The target is ribosome-binding factor A from a Patescibacteria group bacterium.

Target sequence: MIEDNKKREKTITLLKEIAGNFIRFEVDPKYMVTVHNVNVSDSGRKVKYGISVFPKDKEKETLTLLSKKRGEMKKYMKEKTRLGILPHITFEADKSWELEMRIDELLK

Starting nanobody, numbered sequentially along the chain: QVQLQESGGGLVQAGGSLRLSCAVSGITFRYYYFYWYRQAPGKQRELVAIINTYDVTFYADSAKGRFTISRDNTKNTVYLQMDNLKPEDTAVYYCNAHDIVRGYWGQGTQVTVSS

This is the structural model for those sequences.
């Protein structure tokens, strides 16, 4: 139980770091991309990344770019992990951090 | 360990100026976005300024024209120059650093502007 929770936490941390490194090289660095959360399905077959992008008007195109580069991200993930079956990866907008920190005042 | 240490706060008369500093250690400084936030007593914390990894800056309406965020990559330090200070600028000012996945907060520095 405790060992399984530590393993899950390490996996989530690793997946978050993988996404951070991948995004750093693939997205124009003048756009501020933040990975807020990683949701892994019970089976481990699906990984969902919640992100935010500033300026906000670049969010849709950034999500589209990342979705088109899913194969490259899975290749990177294979190189950096020992996952036998690579998960299906999705990226979605996460607005909770923007509301909590009131960053939306600058998006106006 | 990552440390953000704000300094440069204090008491100043309205119309005066202060420069806040945020000394940063324990991170690869150039990969981080930097923010200044402030929180007055009884109010919600509000964003004041942002500087991205390319030194592009963004300001809240309350700060535009009076405040300037900058950074020095050789000193690993972020600055907030505050000019023409008003009593409503009285608050604790916080430095925040965030890369794509990780964020860190400083402890804050008090700015008090008397009329």
């Amino acid at each position: 139980m405790i060992e399984d929770n530590k393993k899950r936490e390490k996996t989530i941390t690793l997946l978050k770091e993988i996404a951070g490194n991948f995004i750093r090289f693939e997205v124009d660095p003048k756009y501020m991309v933040t990975v807020h959360n990683v949701n892994v399905s019970d089976s481990g077959r699906k990984v969902k990344y919640g992100i935010s992008v500033f300026p906000k008007d670049k969010e849709k195109e950034t999500l589209t770019l990342l979705s088109k580069k899913r194969g490259e991200m899975k290749k990177y993930m294979k190189e950096k992990t020992r996952l036998g079956i690579l998960p299906h990866i999705t990226f979605e907008a996460d607005k909770s951090w923007e509301l909590e920190m009131r960053i939306d005042e600058l998006l106006k | 360990q990552v440390q953000l240490q704000e300094s440069g706060g204090g008491l100043v008369q309205a119309g005066g100026s202060l420069r806040l500093s945020c000394a940063v250690s324990g991170i690869t400084f150039r990969y981080y976005y930097f923010y200044w936030y402030r929180q007055a007593p009884g109010k919600q914390r509000e964003l004041v300024a942002i500087i991205n990894t390319y030194d592009v800056t963004f300001y809240a309406d309350s700060a535009k024209g009076r405040f300037t965020i900058s950074r020095d990559n050789t000193k690993n330090t972020v600055y907030l120059q505050m000019d023409n200070l008003k009593p409503e600028d009285t608050a604790v000012y916080y430095c925040n650093a965030h890369d794509i996945v990780r964020g860190y907060w400083g402890q804050g520095t008090q700015v008090t502007v008397s009329s």

All structures and outcomes here are computed predictions, not experimental measurements.

The first variant changes the binder's Tyr35 to Phe. This CDR1 tyrosine rests against the target's Met32. With the mutation, the binder is predicted to bind more strongly, and it becomes the template. Phe35 keeps Met32 and also reaches the target's Trp97 and Ile103. The binder's His98 gains a hydrogen bond to Trp97, while its Val101 loses touch with the target's Val35. The ring sits among nonpolar side chains, so it probably settles in more easily without a hydroxyl to satisfy.

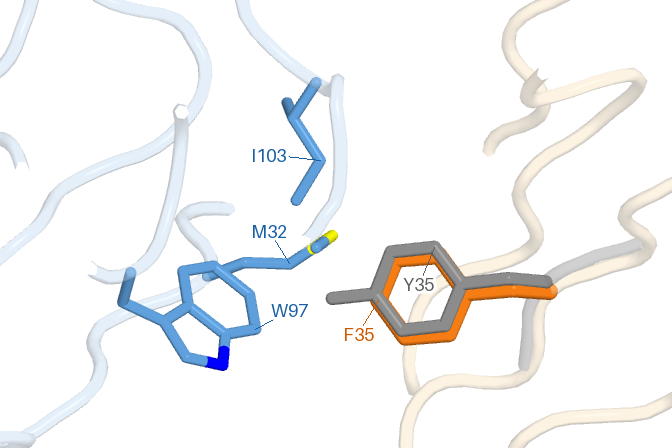
Binder Tyr35 to Phe beside target Met32, Trp97 and Ile103, with the old side chain in gray, the new one in orange and the target's residues in blue. Throughout, dashed lines are the polar contacts of just the one model drawn; some don't hold up in repeat predictions, and the text doesn't count them.

In CDR2, the binder's Tyr54 lies against the target's Pro29 and Lys30. Should the binder carry Tyr54 to Glu, its predicted affinity rises, so this variant takes over as the template. Glu54 touches the same residues. A negative charge near Lys30 may help, although no salt bridge appears and the contacts alone don't explain the gain.

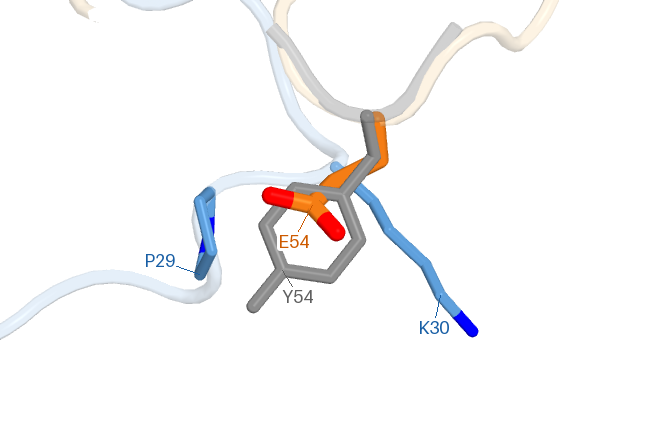
Binder Tyr54 to Glu, with target Pro29 and Lys30.

Next door, the binder's Thr53 hydrogen-bonds to the backbone of the target's Pro29. According to the prediction, the Thr53 to Val variant binds about as well as the template, which stays in place. Valine trades the hydrogen bond for nonpolar contact with Pro29, while the binder's Glu54 leaves that proline and comes near the like charge of the target's Asp28. The hydrogen bond seems dispensable when a similarly shaped side chain fills the space.

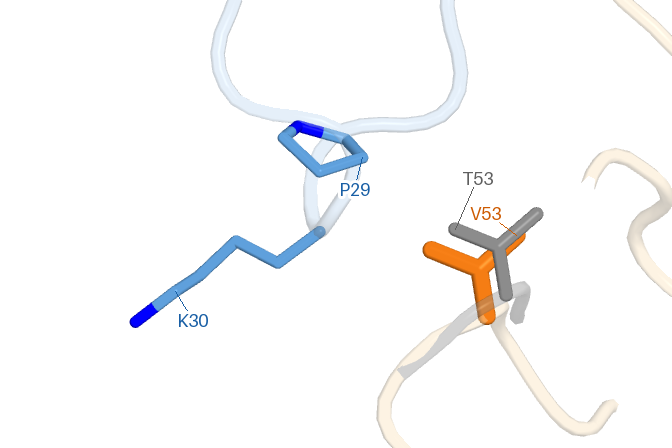
Binder Thr53 to Val, with target Pro29 and Lys30.

The binder's Gly103, in CDR3, has no consistent contact with the target. If Gly103 is changed to Leu, the binder is expected to bind less strongly, and the mutation is dropped. Leu103 reaches the target's Met101, and the binder's His98 and Ile100 pick up the target's Thr34. However, the binder's Phe35 comes away from Met32 and Trp97. The added bulk, or the loss of glycine's flexibility, may shift the loop at the expense of more useful packing.

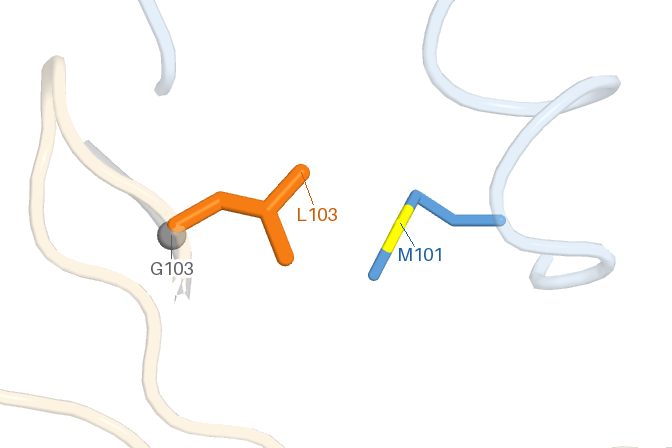
Binder Gly103 to Leu, with target Met101.

The next variant combines Ile50 to Tyr, Asn96 to Ser and Arg102 to Pro. In the template, Ile50 of CDR2 sits against the target's Met32, Phe54 and Leu106. In CDR3, Asn96 grazes the target's Met101 and Arg102 forms a salt bridge with its Glu17. Should the binder carry all three, its computed affinity falls sharply, and the template is kept. The variant cannot be placed reliably on the target. Tyrosine could crowd the nonpolar patch, and proline removes the charge and constrains the loop, but the effects can't be separated.

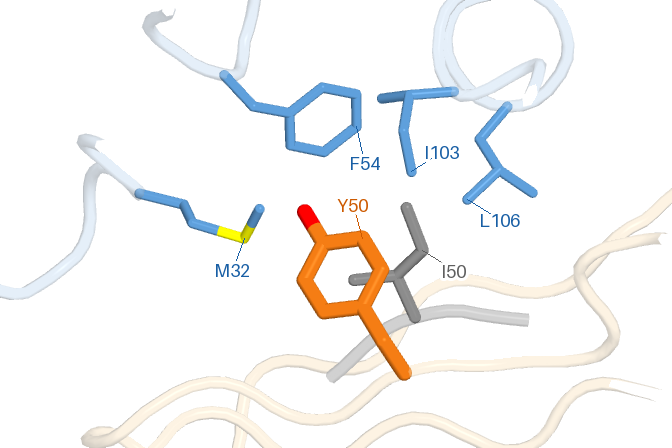
Binder Ile50 to Tyr, with target Met32, Phe54, Ile103 and Leu106.

The binder's His98, in CDR3, both leans on the target's Trp97 and hydrogen-bonds to it. The His98 to Gln variant is predicted to bind worse than the template and is set aside. Glutamine still touches Trp97 but makes no hydrogen bond to it, and the binder's Phe35 loses Met32. Being polar is apparently not enough here, perhaps because the rigid histidine ring holds its nitrogen in a suitable position.

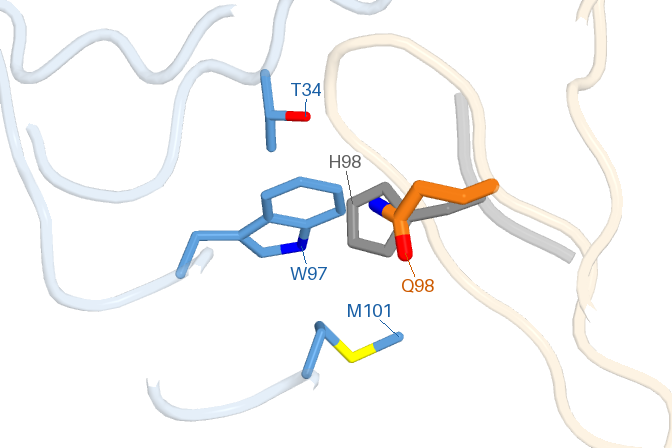
Binder His98 to Gln, with target Thr34, Trp97 and Met101.

If the same residue against Trp97 is instead mutated from His98 to Ile, the modelled binding is weaker than the template's, so histidine stays. Isoleucine keeps contact with Trp97 but cannot hydrogen-bond to it, and the binder's Phe35 loses that tryptophan. New contacts elsewhere don't compensate: a hydrogen bond from the binder's Tyr33 to the target's Tyr31 backbone, and packing of the binder's Ile100 on Thr34. Both replacements suggest that histidine supplies a useful hydrogen bond and helps seat Phe35.

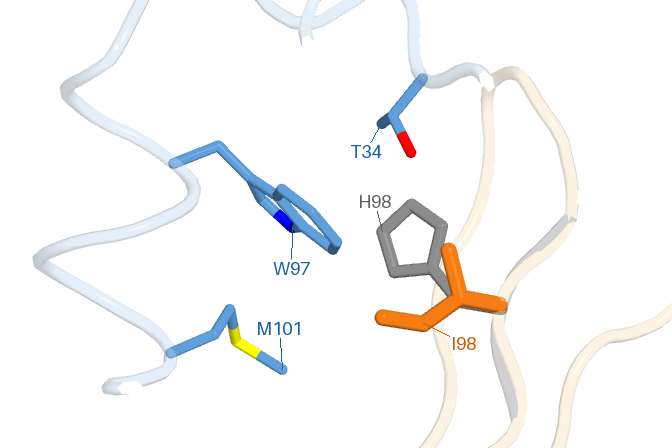
Binder His98 to Ile, with target Thr34, Trp97 and Met101.

Another variant brings together Tyr31 to Leu in CDR1 with Phe58 to Asp and Tyr59 to Phe in CDR2. The binder's Tyr31 lies along the target's Arg24, Phe58 covers the target's Phe54 and Pro55, and Tyr59 only brushes Leu106. With these mutations, predicted affinity drops steeply, and none is kept. No dependable binding arrangement emerges. Putting a charge where a ring met nonpolar residues is a plausible cause, though losing the ring beside Arg24 could matter too.

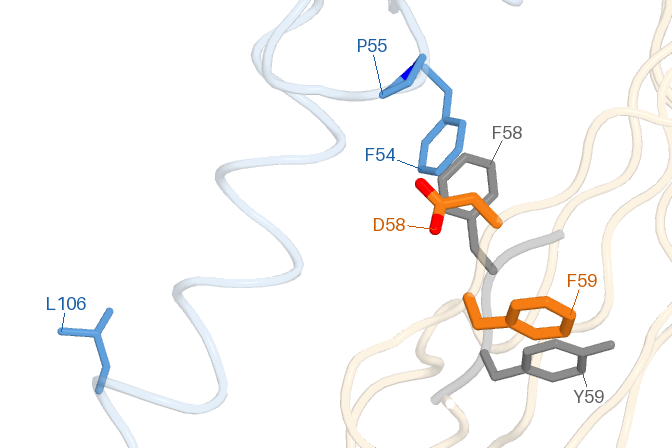
Binder Phe58 to Asp and Tyr59 to Phe, with target Phe54, Pro55 and Leu106.

Next come Ile50 to Phe, Thr53 to Leu and Ile100 to Phe together. The binder's Ile50 contacts the target's Met32, Phe54 and Leu106, and Thr53 bonds to the Pro29 backbone. Ile100, in CDR3, nestles among the target's Gly20, Ile23, Arg24, Val33 and Val35, and its backbone hydrogen-bonds to that of Val35. According to the prediction, this variant binds far worse than the template, and it is discarded. Its position on the target is too uncertain to read contacts from. Every mutation adds bulk, so crowding is likely, but no single site can be blamed.

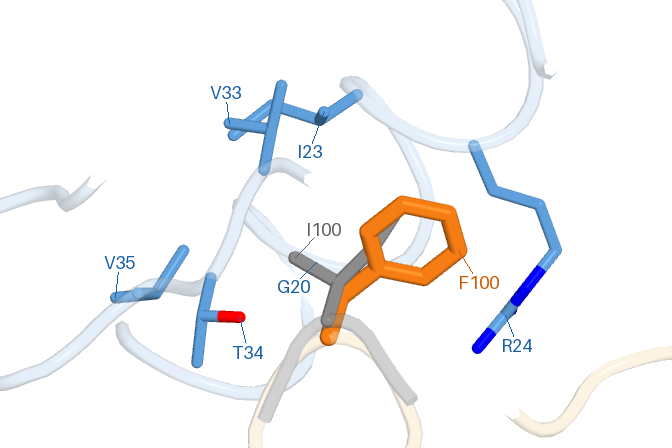
Binder Ile100 to Phe, with target Gly20, Ile23, Arg24, Val33, Thr34 and Val35.

The following variant carries Tyr33 to Ser, Phe58 to Leu and Asp99 to Met. The binder's Tyr33, in CDR1, touches the target's Met32 and hydrogen-bonds to its Val33 backbone. Phe58 rests on the target's Phe54 and Pro55, and Asp99, in CDR3, makes a salt bridge with Arg24. Mutated this way, the binder is expected to bind much less strongly, so the template is unchanged. The prediction settles on no trustworthy complex. Removing aromatic surface and a charge pair at once may cost too much, though each mutation's share is unknown.

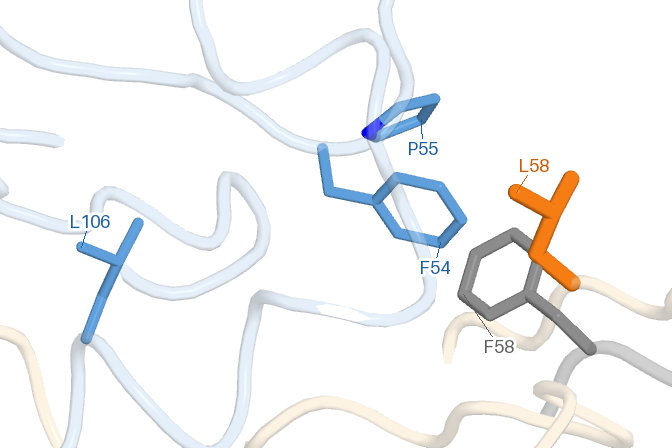
Binder Phe58 to Leu, with target Phe54, Pro55 and Leu106.

Back in CDR1, the template's Phe35 touches the target's Met32 and Trp97. Should the binder carry Phe35 to Val, its predicted affinity falls a long way, and Phe is retained. Valine makes no lasting contact with the target. The binder's His98 also loses Trp97 entirely, and its Tyr33 loses the hydrogen bond to the target's Val33 backbone. Valine is nonpolar but probably too short to fill the space and support its neighbours.

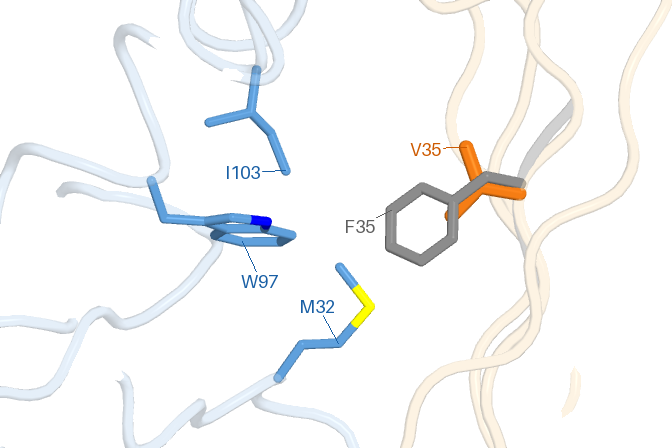
Binder Phe35 to Val, with target Met32, Trp97 and Ile103.

The binder's Asn96 makes only glancing contact with the target's Met101. The Asn96 to Ile variant is computed to bind worse than the template and is not carried forward. Isoleucine only grazes Met101 as well, so the contacts don't account for the loss. An effect on the shape of the CDR3 base is possible.

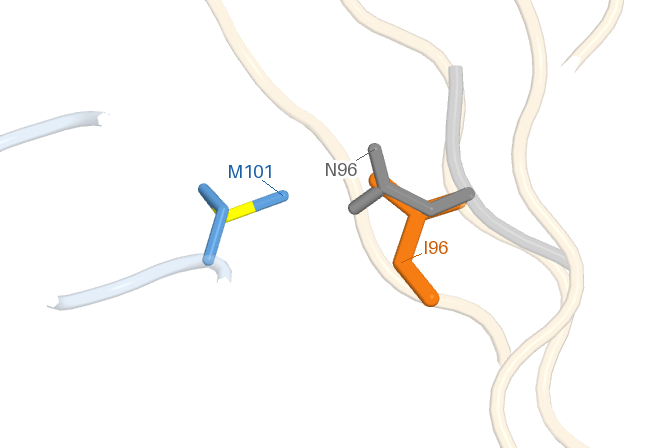
Binder Asn96 to Ile, with target Met101.

If the binder's ring against Met32 and Trp97 is changed from Phe35 to Ser, predicted binding is much weaker, and the template stands. Serine has no stable contact with the target. On the binder, His98 loses its hydrogen bond to Trp97, Tyr31 leaves Arg24 and Glu54 leaves Lys30, while Phe58 picks up Met32 and Val101 regains the target's Val35. Since a small polar and a small nonpolar residue both fare badly, this position seems to need the size of a ring, preferably without tyrosine's hydroxyl.

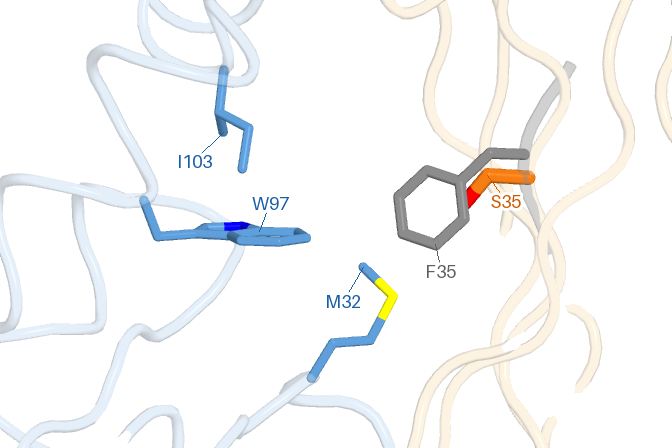
Binder Phe35 to Ser, with target Met32, Trp97 and Ile103.

The binder's Ile100 fits between the target helix bearing Gly20, Ile23 and Arg24 and the strand bearing Val33 and Val35. With Ile100 to Ala, the expected affinity falls, so the mutation is left out. Alanine preserves the backbone hydrogen bond to Val35 but packs only against Gly20. A methyl group probably leaves too much of this groove empty.

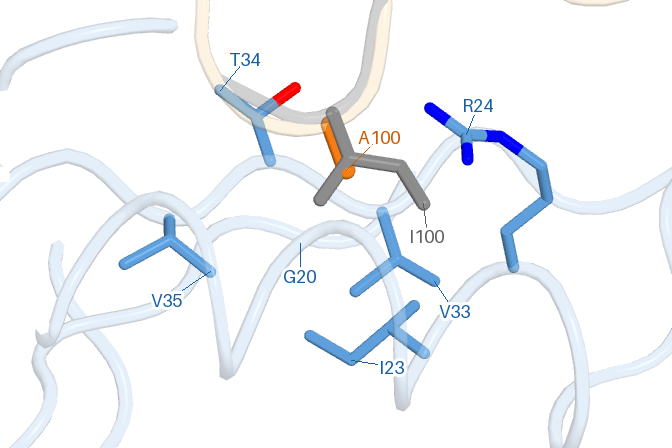
Binder Ile100 to Ala, with target Gly20, Ile23, Arg24, Val33, Thr34 and Val35.

In CDR2, the binder's Asn52 hydrogen-bonds to the backbone of the target's Lys30 and touches Met32. According to the prediction, the Asn52 to Asp variant binds far worse than the template, and it goes no further. No reliable bound position is found. Aspartate is almost the same shape, but it lacks the amide NH2 that can donate to a backbone carbonyl. It likely loses that bond while putting a charge against nonpolar Met32.

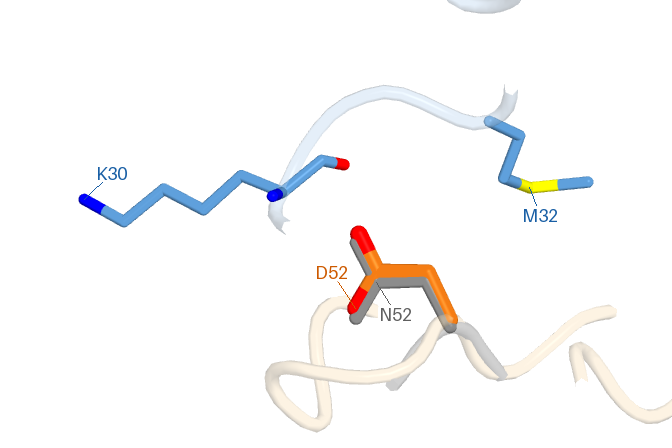
Binder Asn52 to Asp, laid onto the template's pose, with target Lys30 and Met32.

Another combination is Tyr33 to Trp, Phe58 to Tyr and Ile100 to Thr. The binder's Tyr33 meets the target's Met32 and Val33 backbone, Phe58 meets the target's Phe54 and Pro55, and Ile100 fills the groove between helix and strand. With these mutations, the binder is predicted to bind more strongly, and it becomes the template.

Trp33 gives up the hydrogen bond but spreads across the target's Met32, Val33, Thr34 and Trp97, while the binder's Phe35 loses Met32. Tyr58 keeps the target's Phe54 but not Pro55. Thr100 retains contact with Gly20 and Arg24 and the backbone bond to Val35. It also hydrogen-bonds to Arg24 and the Gly20 backbone, and its own backbone bonds to Thr34. The binder's Asp99 likewise gains a backbone bond to Thr34, and its Val101 reaches Glu17. Broader aromatic packing and added hydrogen bonds could both contribute, but no variant isolates either.

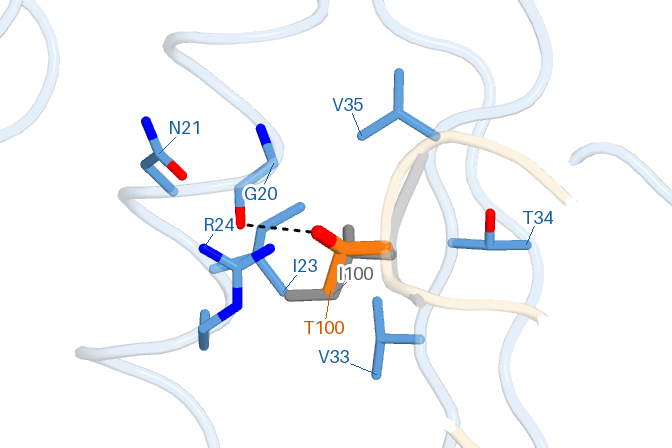
Binder Ile100 to Thr, with target Gly20, Asn21, Ile23, Arg24, Val33, Thr34 and Val35.

The new template's Tyr58 rests on the target's Phe54. Should the binder carry Tyr58 to Asp, its computed affinity falls, so Tyr is kept. Aspartate only skims the target's Phe54 and Leu106, and the backbones of the binder's Asp99 and Thr100 lose their bonds to Thr34. A short, charged side chain seems a poor substitute for a ring on this nonpolar surface, which also fits the earlier combination containing Asp58.

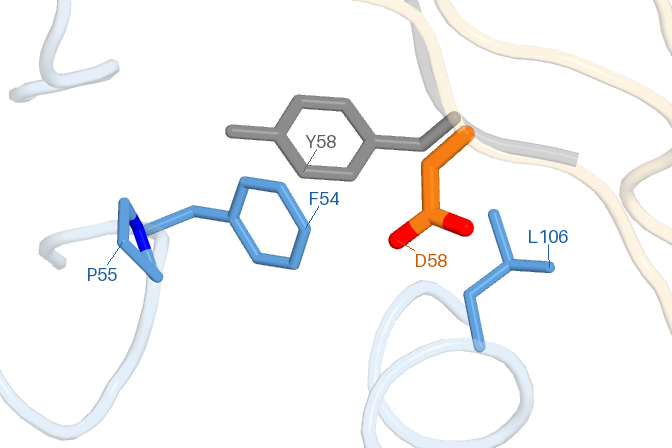
Binder Tyr58 to Asp, with target Phe54, Pro55 and Leu106.

The best design overall carries Tyr33 to Trp, Tyr35 to Phe, Tyr54 to Glu, Phe58 to Tyr and Ile100 to Thr. It is predicted to bind far better than the starting nanobody, with moderate confidence in the modelled interface.

Final sequence: QVQLQESGGGLVQAGGSLRLSCAVSGITFRYYWFFWYRQAPGKQRELVAIINTEDVTYYADSAKGRFTISRDNTKNTVYLQMDNLKPEDTAVYYCNAHDTVRGYWGQGTQVTVSS

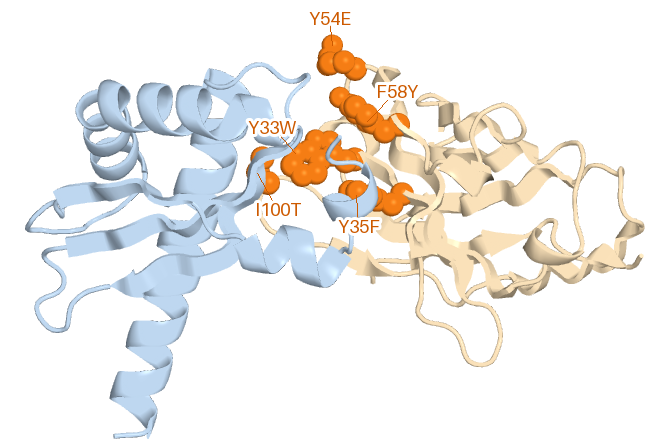
The whole final complex, with the target in pale blue, the binder in pale orange and the side chains that differ from the start as orange spheres.

Against this target, the predictions favor a binder that covers the nonpolar surface around Met32, Phe54, Trp97, Ile103 and Leu106. On the binder, that means Phe at 35 and aromatic rings at 33 and 58, with Ile50 and the framework's Leu47 alongside. The clearest polar preferences are binder His98, bonding to Trp97, and Asn52, bonding to the Lys30 backbone. Near the target's Pro29 and Lys30, binder position 54 does better with Glu than Tyr, and 53 accepts Thr or Val.

At the target's helix and strand, the predictions favor a medium-sized side chain at binder position 100: Ile, or Thr in company with Trp33 and Tyr58. The best design also keeps salt bridges from binder Asp99 to target Arg24 and from binder Arg102 to target Glu17, though neither was tested alone.

The binder changes that the predictions disfavor are small residues at 35, Ala at 100, Asp at 52 or 58, Gln or Ile at 98, Ile at 96 and Leu in place of Gly103. Rings at 50 or 100 also call for caution, though they appear only in combinations that fared badly as a whole.